Designing a minibinder against a Rhodobacterales thioesterase

Target sequence: MTRPGPSRRADWPDLRPLQTRWKDNDAIGHMNNAEYISLFDTAISLWQIENGIAITGPEALRFVVVESGCRYFTEAGFPDTLHAGLRLGHMGRTSFRFDLTLFRNDDDRACSEAFFAMVLTDDDARPTPLPDRLRAALTSLRPSTA

Starting binder, a 69-residue minibinder: SDDDGGGFSDELAERVLELVRDLRKMVDPSMSDAEKRAVFRRYLEANKDFPPAENQIQLIILTVMRLVN

Predicted structure:
């Protein structure tokens, strides 16, 4: 997550469309904070599906978000259209970080940016090494510039 | 540590994982999702040793719901 102002759309070539919903708006017409977290989680789940990483069932990998942060630059809500960006921040033996963005409509600047620091666990919530398929998929999310 | 774990301390990760392990023991399959979520939120909000922020509460509940369902 960068400290300067919001990301530009061109900095995130791998964007996924997401929809806003009328029910997600608060009384003043903006999405509740909880819905941003849900949208980021959805973007991650879509990425898993695209990479053949099960999200349900006995083969599903168990991630625990151990730290997170979110910055909000511009309010979004229904009927805005959204695109979510996803990048790898760091990767360790059992852990990794997603950097995330949301772009509203055709805006060039992100409306929100976040990070989720995650640990892969077994079914007992104990850390386990990242399997090769997950490591390869995460590596494909590294920013192209050093 | 788990070596260079994702930009966070091993101590923080261990505390969150311990919370998750505790939470999964507090529910059973006969409970509705709403009942499970209420138990998790009540426990997390009452935790004085490591009180999570609201965003972290939401993410912990999301995670543990997947572990118990």

The site on the thioesterase centres on a strand running from Arg62 to Ser68, with a nonpolar stretch at Val64, Val65 and Val66. On one side lies a target helix bearing Ala34, Ile37 and Asp41, and on the other a loop running from Asp122 to Pro127. The binder lays its first helix across the strand and loop, and its third between the strand and the target helix. All structures and outcomes here are computed predictions, not assay results.

Each design is made from the current lead, initially the starting binder, and compared with it. Residues belong to the binder unless identified as the target's.

The first design makes two third-helix substitutions, Gln56→Leu and Thr63→Ser, and the model predicts stronger binding. Gln56 offers a hydrogen bond to the backbone of target Val65, whereas leucine lies against target Val65, Val66 and Glu67. Ser63 keeps threonine's contact with target Val64 and gains a hydrogen bond to the Val65 backbone. The pair may work by covering more of the strand while still satisfying that backbone, though their shares cannot be separated. This design becomes the current lead.

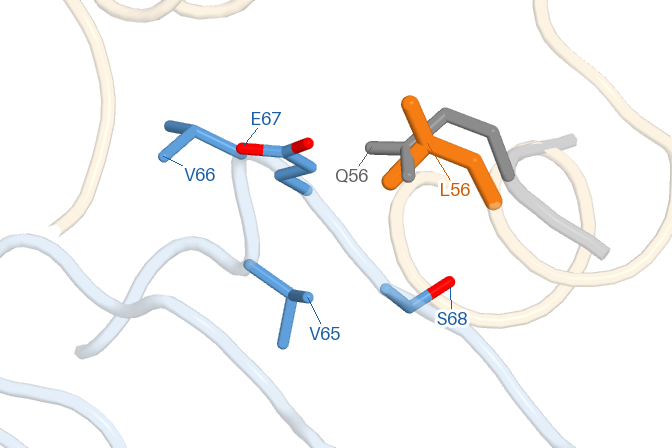
Gln56→Leu beside target Val65, Val66, Glu67 and Ser68, with the old side chain gray, the new one orange and target residues blue. Only one of the repeated predictions is pictured each time, with dashes for its possible hydrogen bonds; the description keeps to bonds found in a majority of the models.

Combining Arg21→Asn, Gln58→Leu, Arg66→Gln and Leu67→Ile is predicted to weaken binding greatly. In the lead, Arg21 lies along the target loop and hydrogen-bonds to its backbone at Ala125, while Arg66 forms a salt bridge with target Asp41. Gln58 touches target Ala34, and Leu67 meets target Arg62 and Asp123. The model cannot place the variant reliably, so its contacts are unknown. Replacing both arginines with shorter, neutral amides is a plausible cause.

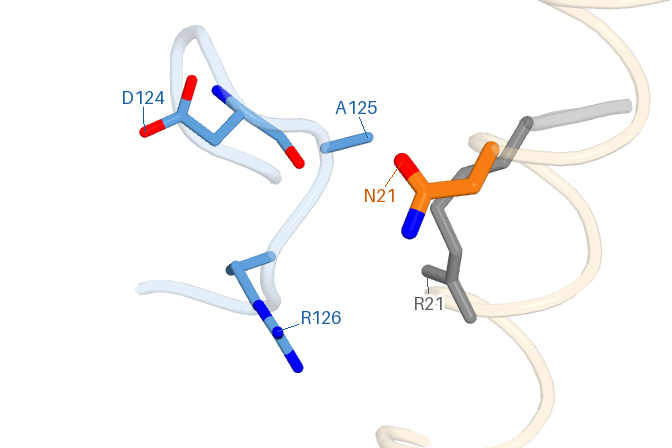
Arg21→Asn beside target Asp124, Ala125 and Arg126.

Leu59→Phe with Arg66→Tyr yields a much looser binder in the prediction. Phenylalanine meets the same target residues as leucine, Ile37, Val65 and Phe116, so its bulk finds no new partner. Tyrosine gives up the salt bridge to target Asp41 and only grazes target Arg62. The missing charge pair is the clearest change, although crowding at position 59 may contribute.

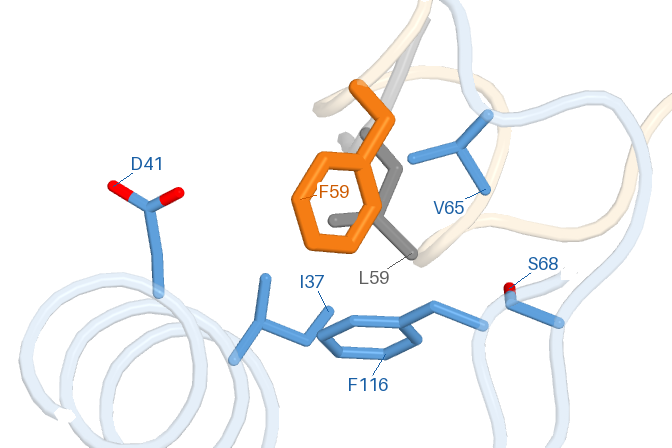
Leu59→Phe among target Ile37, Asp41, Val65, Ser68 and Phe116.

The set Arg24→Met, Leu56→Gln, Gln58→Leu and Arg66→Lys has little effect on computed binding, and the lead stays. Met24 loses arginine's salt bridge to target Asp124 and its hydrogen bond to the backbone of target Asp123. Gln56 trades nonpolar contact for hydrogen bonds to the target's Val65 backbone and Ser68, while Leu58 touches target Ala34 and Ile37. Lysine preserves the bridge to target Asp41, which suggests that position 66 depends more on positive charge than on arginine itself.

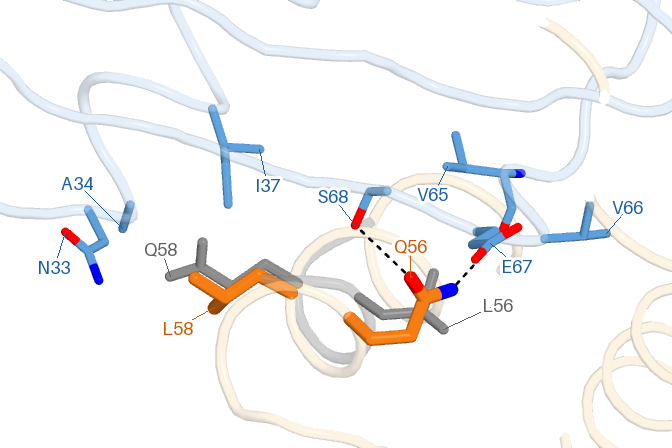
Leu56→Gln and Gln58→Leu near target Ala34, Ile37, Val65 and Ser68.

The modeled complex suggests that Leu12→His with Asp22→Glu leaves binding about where it was. Leucine rests against target Glu67, and histidine keeps that contact while adding hydrogen bonds to Glu67 and the backbone of target Val66. Neither acid at position 22 has a lasting contact with the target. The new bonds may merely repay the cost of taking polar groups out of water. Neither substitution is kept.

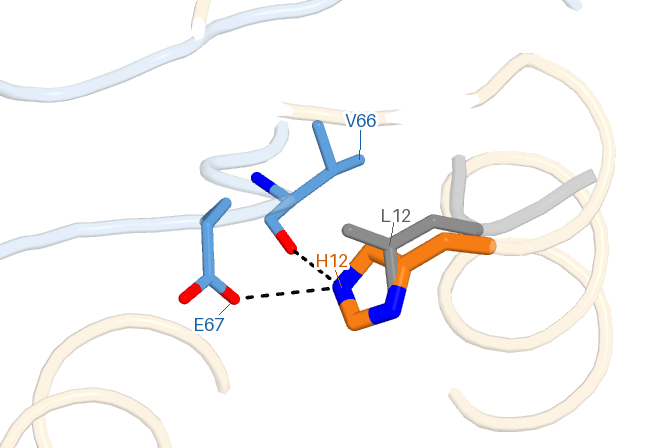
Leu12→His beside target Val66 and Glu67.

With Phe8→His, Arg24→Met, Val39→Ile and Leu62→Met, recognition of the target is expected to improve. His8, in the binder's opening loop, keeps phenylalanine's contacts with target Val66 and Ala117 but not Glu67. Met24 rests on target Asp124 without a salt bridge, and Met62 lies against target Asp41 as leucine does. Position 39, in the second helix, has no stable target contact before or after. These contacts do not explain the gain, but the bridge at position 24 appears dispensable. All four substitutions pass into the new lead.

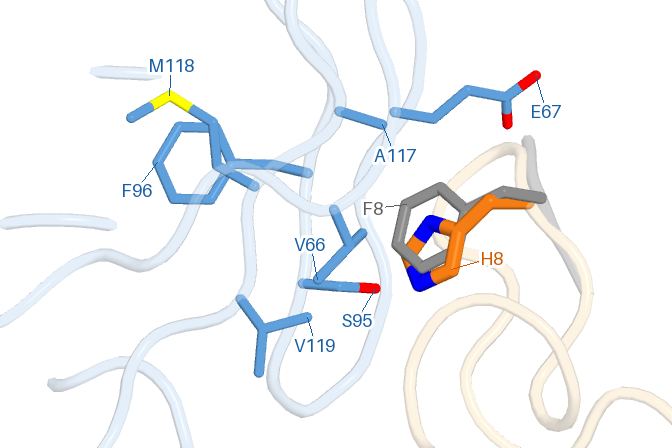
Phe8→His near target Val66, Glu67, Ala117 and Val119.

After Gly5→Asn, Leu17→Tyr, Val20→Arg and Arg21→Trp, predicted binding falls sharply. In the lead, Gly5 has no regular target partner, but Leu17 sits against target Val64 and Pro127, and Val20 and Arg21 both meet target Ala125. No dependable arrangement emerges for the variant. Three bulky replacements on one helical face may be more than the target loop can accommodate, and tryptophan is unlikely to reproduce arginine's backbone hydrogen bond.

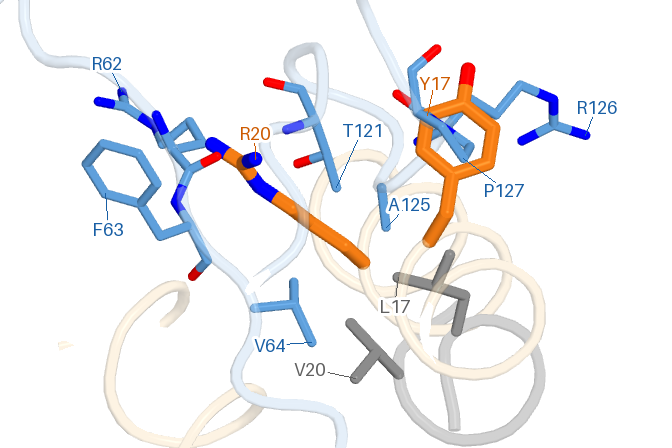
Leu17→Tyr and Val20→Arg, overlaid on the lead's pose, near target Val64, Ala125 and Pro127.

Together, Val16→Ala, Leu17→Gly, Gln58→Ala and Leu59→Met weaken modeled binding severely. The variant's position on the target is uncertain, so only the old contacts can be read. Val16 and Leu17 cover target Val66 and Val64, Gln58 hydrogen-bonds to the backbone of target Ala34, and Leu59 sits among target Ile37, Val65 and Phe116. Trimming three side chains probably strips contact from both helices, and glycine may also destabilize the first.

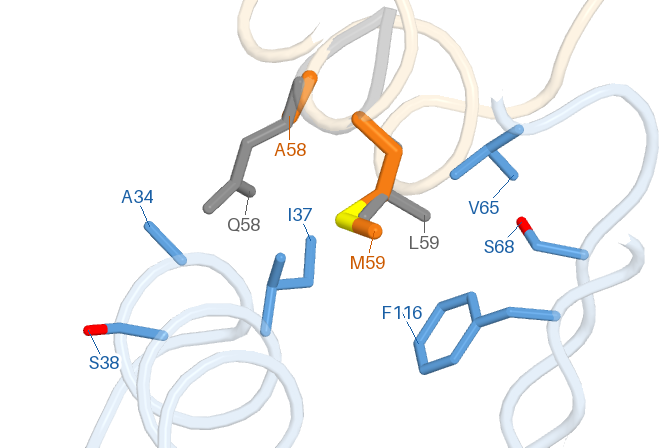
Leu59→Met and Gln58→Ala near target Ala34, Ile37, Val65 and Phe116.

Leu56→Tyr and Gln58→Phe give a binder predicted to be looser than the current lead. Tyrosine gains a hydrogen bond to the backbone of target Val66 but loses leucine's contact with target Val65. Phenylalanine keeps target Ile37 and loses Ala34, hydrogen bond included. His8 and Val20 also slip from their contacts with target Val66 and Ala125, suggesting that the rigid rings alter how the binder sits.

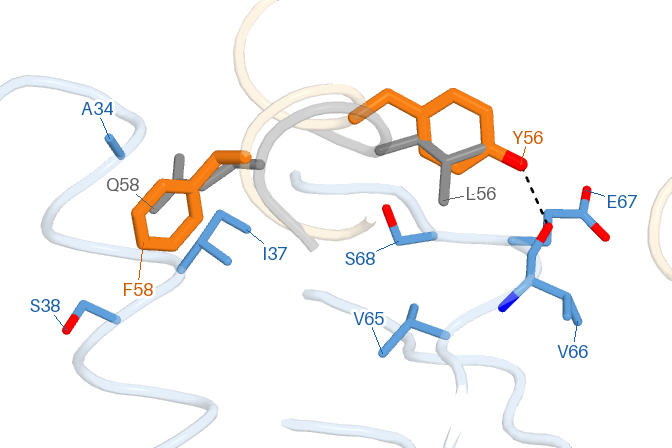
Leu56→Tyr and Gln58→Phe near target Ala34, Ile37, Val65 and Val66.

The combination Gly7→Trp, Val16→Ala, Leu17→Gln and Ser63→Met greatly reduces predicted binding. The model settles on no trustworthy placement. Gly7 only brushes target Glu67 in the lead, but the other three positions rest on the valines of the target strand. Alanine offers less nonpolar surface, glutamine brings a polar group to it, and methionine lacks the hydroxyl that suits Ser63 to the backbone of target Val65. Any of these could contribute.

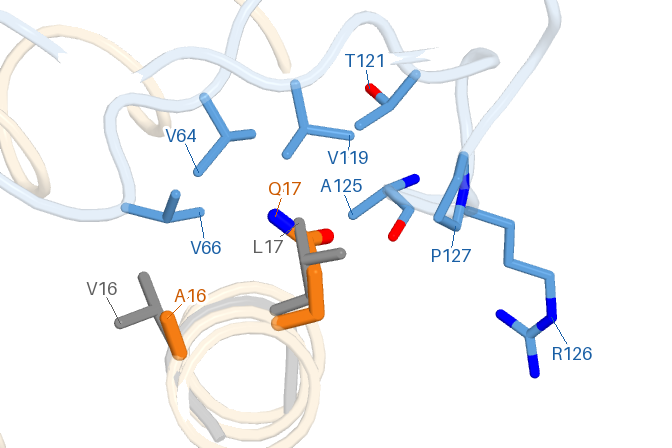
Leu17→Gln and Val16→Ala, overlaid on the lead's pose, near target Val64, Val66 and Pro127.

In the modeled complex, Leu17→Gln with Leu67→Glu loosens binding markedly. Gln17 still touches target Val64 but exchanges Pro127 for Ala125. Glu67 of the binder holds no lasting contact where leucine meets target Arg62 and Asp123. The whole binder shifts, with His8 and Ala13 leaving target Val66 and Asp10 reaching target Thr94 and Pro127. The two leucines may together help fix the binder's position, and the nearby target arginine evidently does not ensure a salt bridge for glutamate.

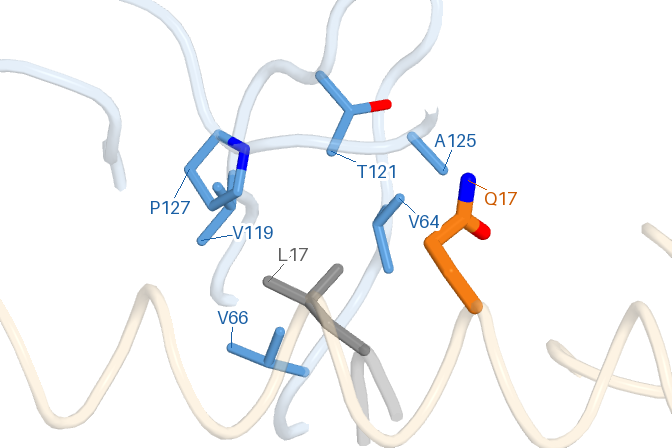
Leu17→Gln near target Val64, Ala125 and Pro127.

If Gln58→Met and Arg66→Lys are made, predicted recognition continues essentially unaltered. Methionine loses the hydrogen bond to the backbone of target Ala34 but lies along target Asn33, Ala34 and Ile37, and Asn55 gains a hydrogen bond to that Asn33. Lysine again pairs with target Asp41. Both exchanges seem tolerable, but the lead is retained.

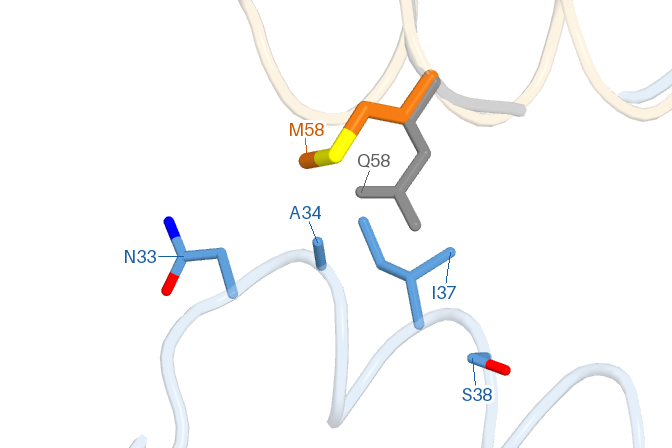
Gln58→Met beside target Asn33, Ala34, Ile37 and Ser38.

Following Leu12→Glu, Leu17→Phe, Arg21→Thr and Leu67→Gln, computed binding drops steeply. Glu12 puts a negative charge beside target Glu67, and Thr21 loses arginine's hold on the target loop. Phe17 adds target Val66, Val119 and Thr121 to leucine's partners, and Gln67 hydrogen-bonds to target Thr121, but His8, Val20 and Met24 all lose contacts. Repulsion and a released loop may outweigh the additions, so phenylalanine cannot be judged on its own.

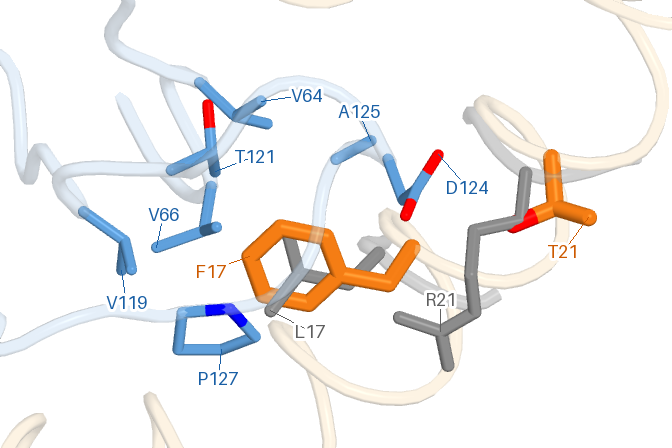
Leu17→Phe and Arg21→Thr near target Val64, Val119, Ala125 and Pro127.

Asn55→His paired with Gln58→Trp is predicted to weaken binding. Histidine keeps asparagine's contact with target Ile37 and adds hydrogen bonds to target Ser68. Tryptophan touches target Ile37 and Ser38 but loses glutamine's hold on Ala34, and Val20 again leaves target Ala125. As with phenylalanine, a ring at position 58 may fit poorly against the target helix.

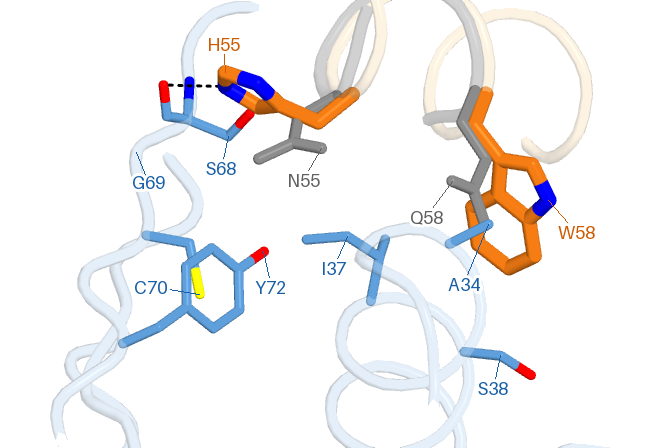
Asn55→His and Gln58→Trp near target Ala34, Ile37, Ser38 and Ser68.

Ile60→Phe and Arg66→Ser produce a looser binder, according to the model. Position 60 only skims the target strand with either side chain. Serine, short and uncharged, cannot bridge to target Asp41 and makes just a glancing contact with target Arg62. The loss of that charge pair is the likeliest explanation, consistent with the glutamine and tyrosine designs.

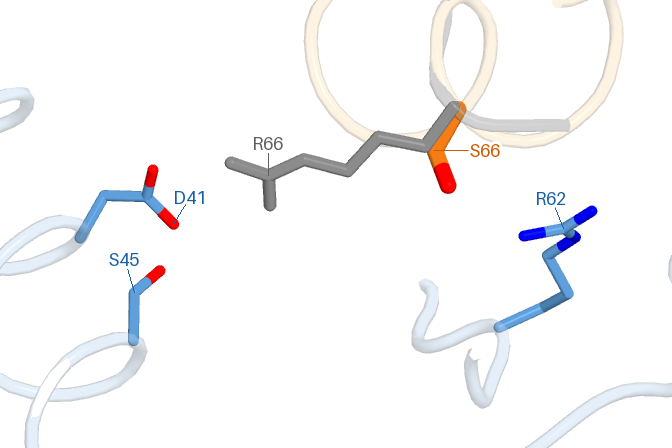
Arg66→Ser near target Asp41, Ser45 and Arg62.

The set Asp4→Leu, Ala13→Phe, Val16→Met and Gln58→Trp lowers predicted binding. Leu4 grazes target Thr94, Ser95 and Val119, where aspartate has no steady partner. Phe13 adds target Ala117 to alanine's contact with Val66, and Met16 stays on that valine. Trp58 touches target Ala34 but loses the hydrogen bond and target Ile37. His8 and Leu56 both come away from target Val66, so the larger side chains may displace their neighbours.

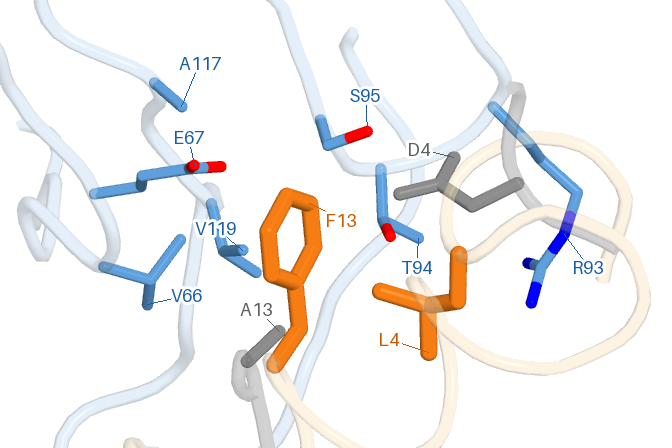
Asp4→Leu and Ala13→Phe near target Val66, Thr94, Ser95, Ala117 and Val119.

The best design overall carries Phe8→His, Arg24→Met, Val39→Ile, Gln56→Leu, Leu62→Met and Thr63→Ser. It is predicted to bind far better than the starting binder, and its interface is modeled with confidence.

Final sequence: SDDDGGGHSDELAERVLELVRDLMKMVDPSMSDAEKRAIFRRYLEANKDFPPAENLIQLIIMSVMRLVN

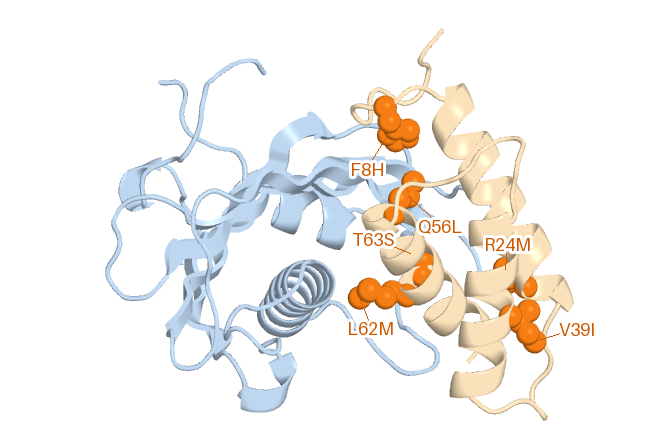
The final complex, with the target pale blue, the binder pale orange and side chains that differ from the start as orange spheres.

For this target, the predictions favor modest nonpolar side chains over the valine-rich strand: Ala13 and Val16 on target Val66, Leu17 between target Val64 and Pro127, and Leu59 among target Ile37, Val65 and Phe116. Leu56 with a small, hydrogen-bonding Ser63 suits the strand around target Val65. At the edges, they favor Arg21 on the target loop, Leu67 against target Arg62 and Asp123, and arginine or lysine at position 66 to pair with target Asp41. Position 58 accepts glutamine, leucine or methionine, and position 24 needs no charge.

The predictions count against a neutral residue at position 66, an aromatic ring at 58, an acid at 12 beside target Glu67, and replacement of Leu17, Arg21 or Leu67. Because the substitutions come in groups, each of these preferences is an inference from combined changes. Added bulk or a new hydrogen bond appears to be of little use when it comes at the expense of the existing fit.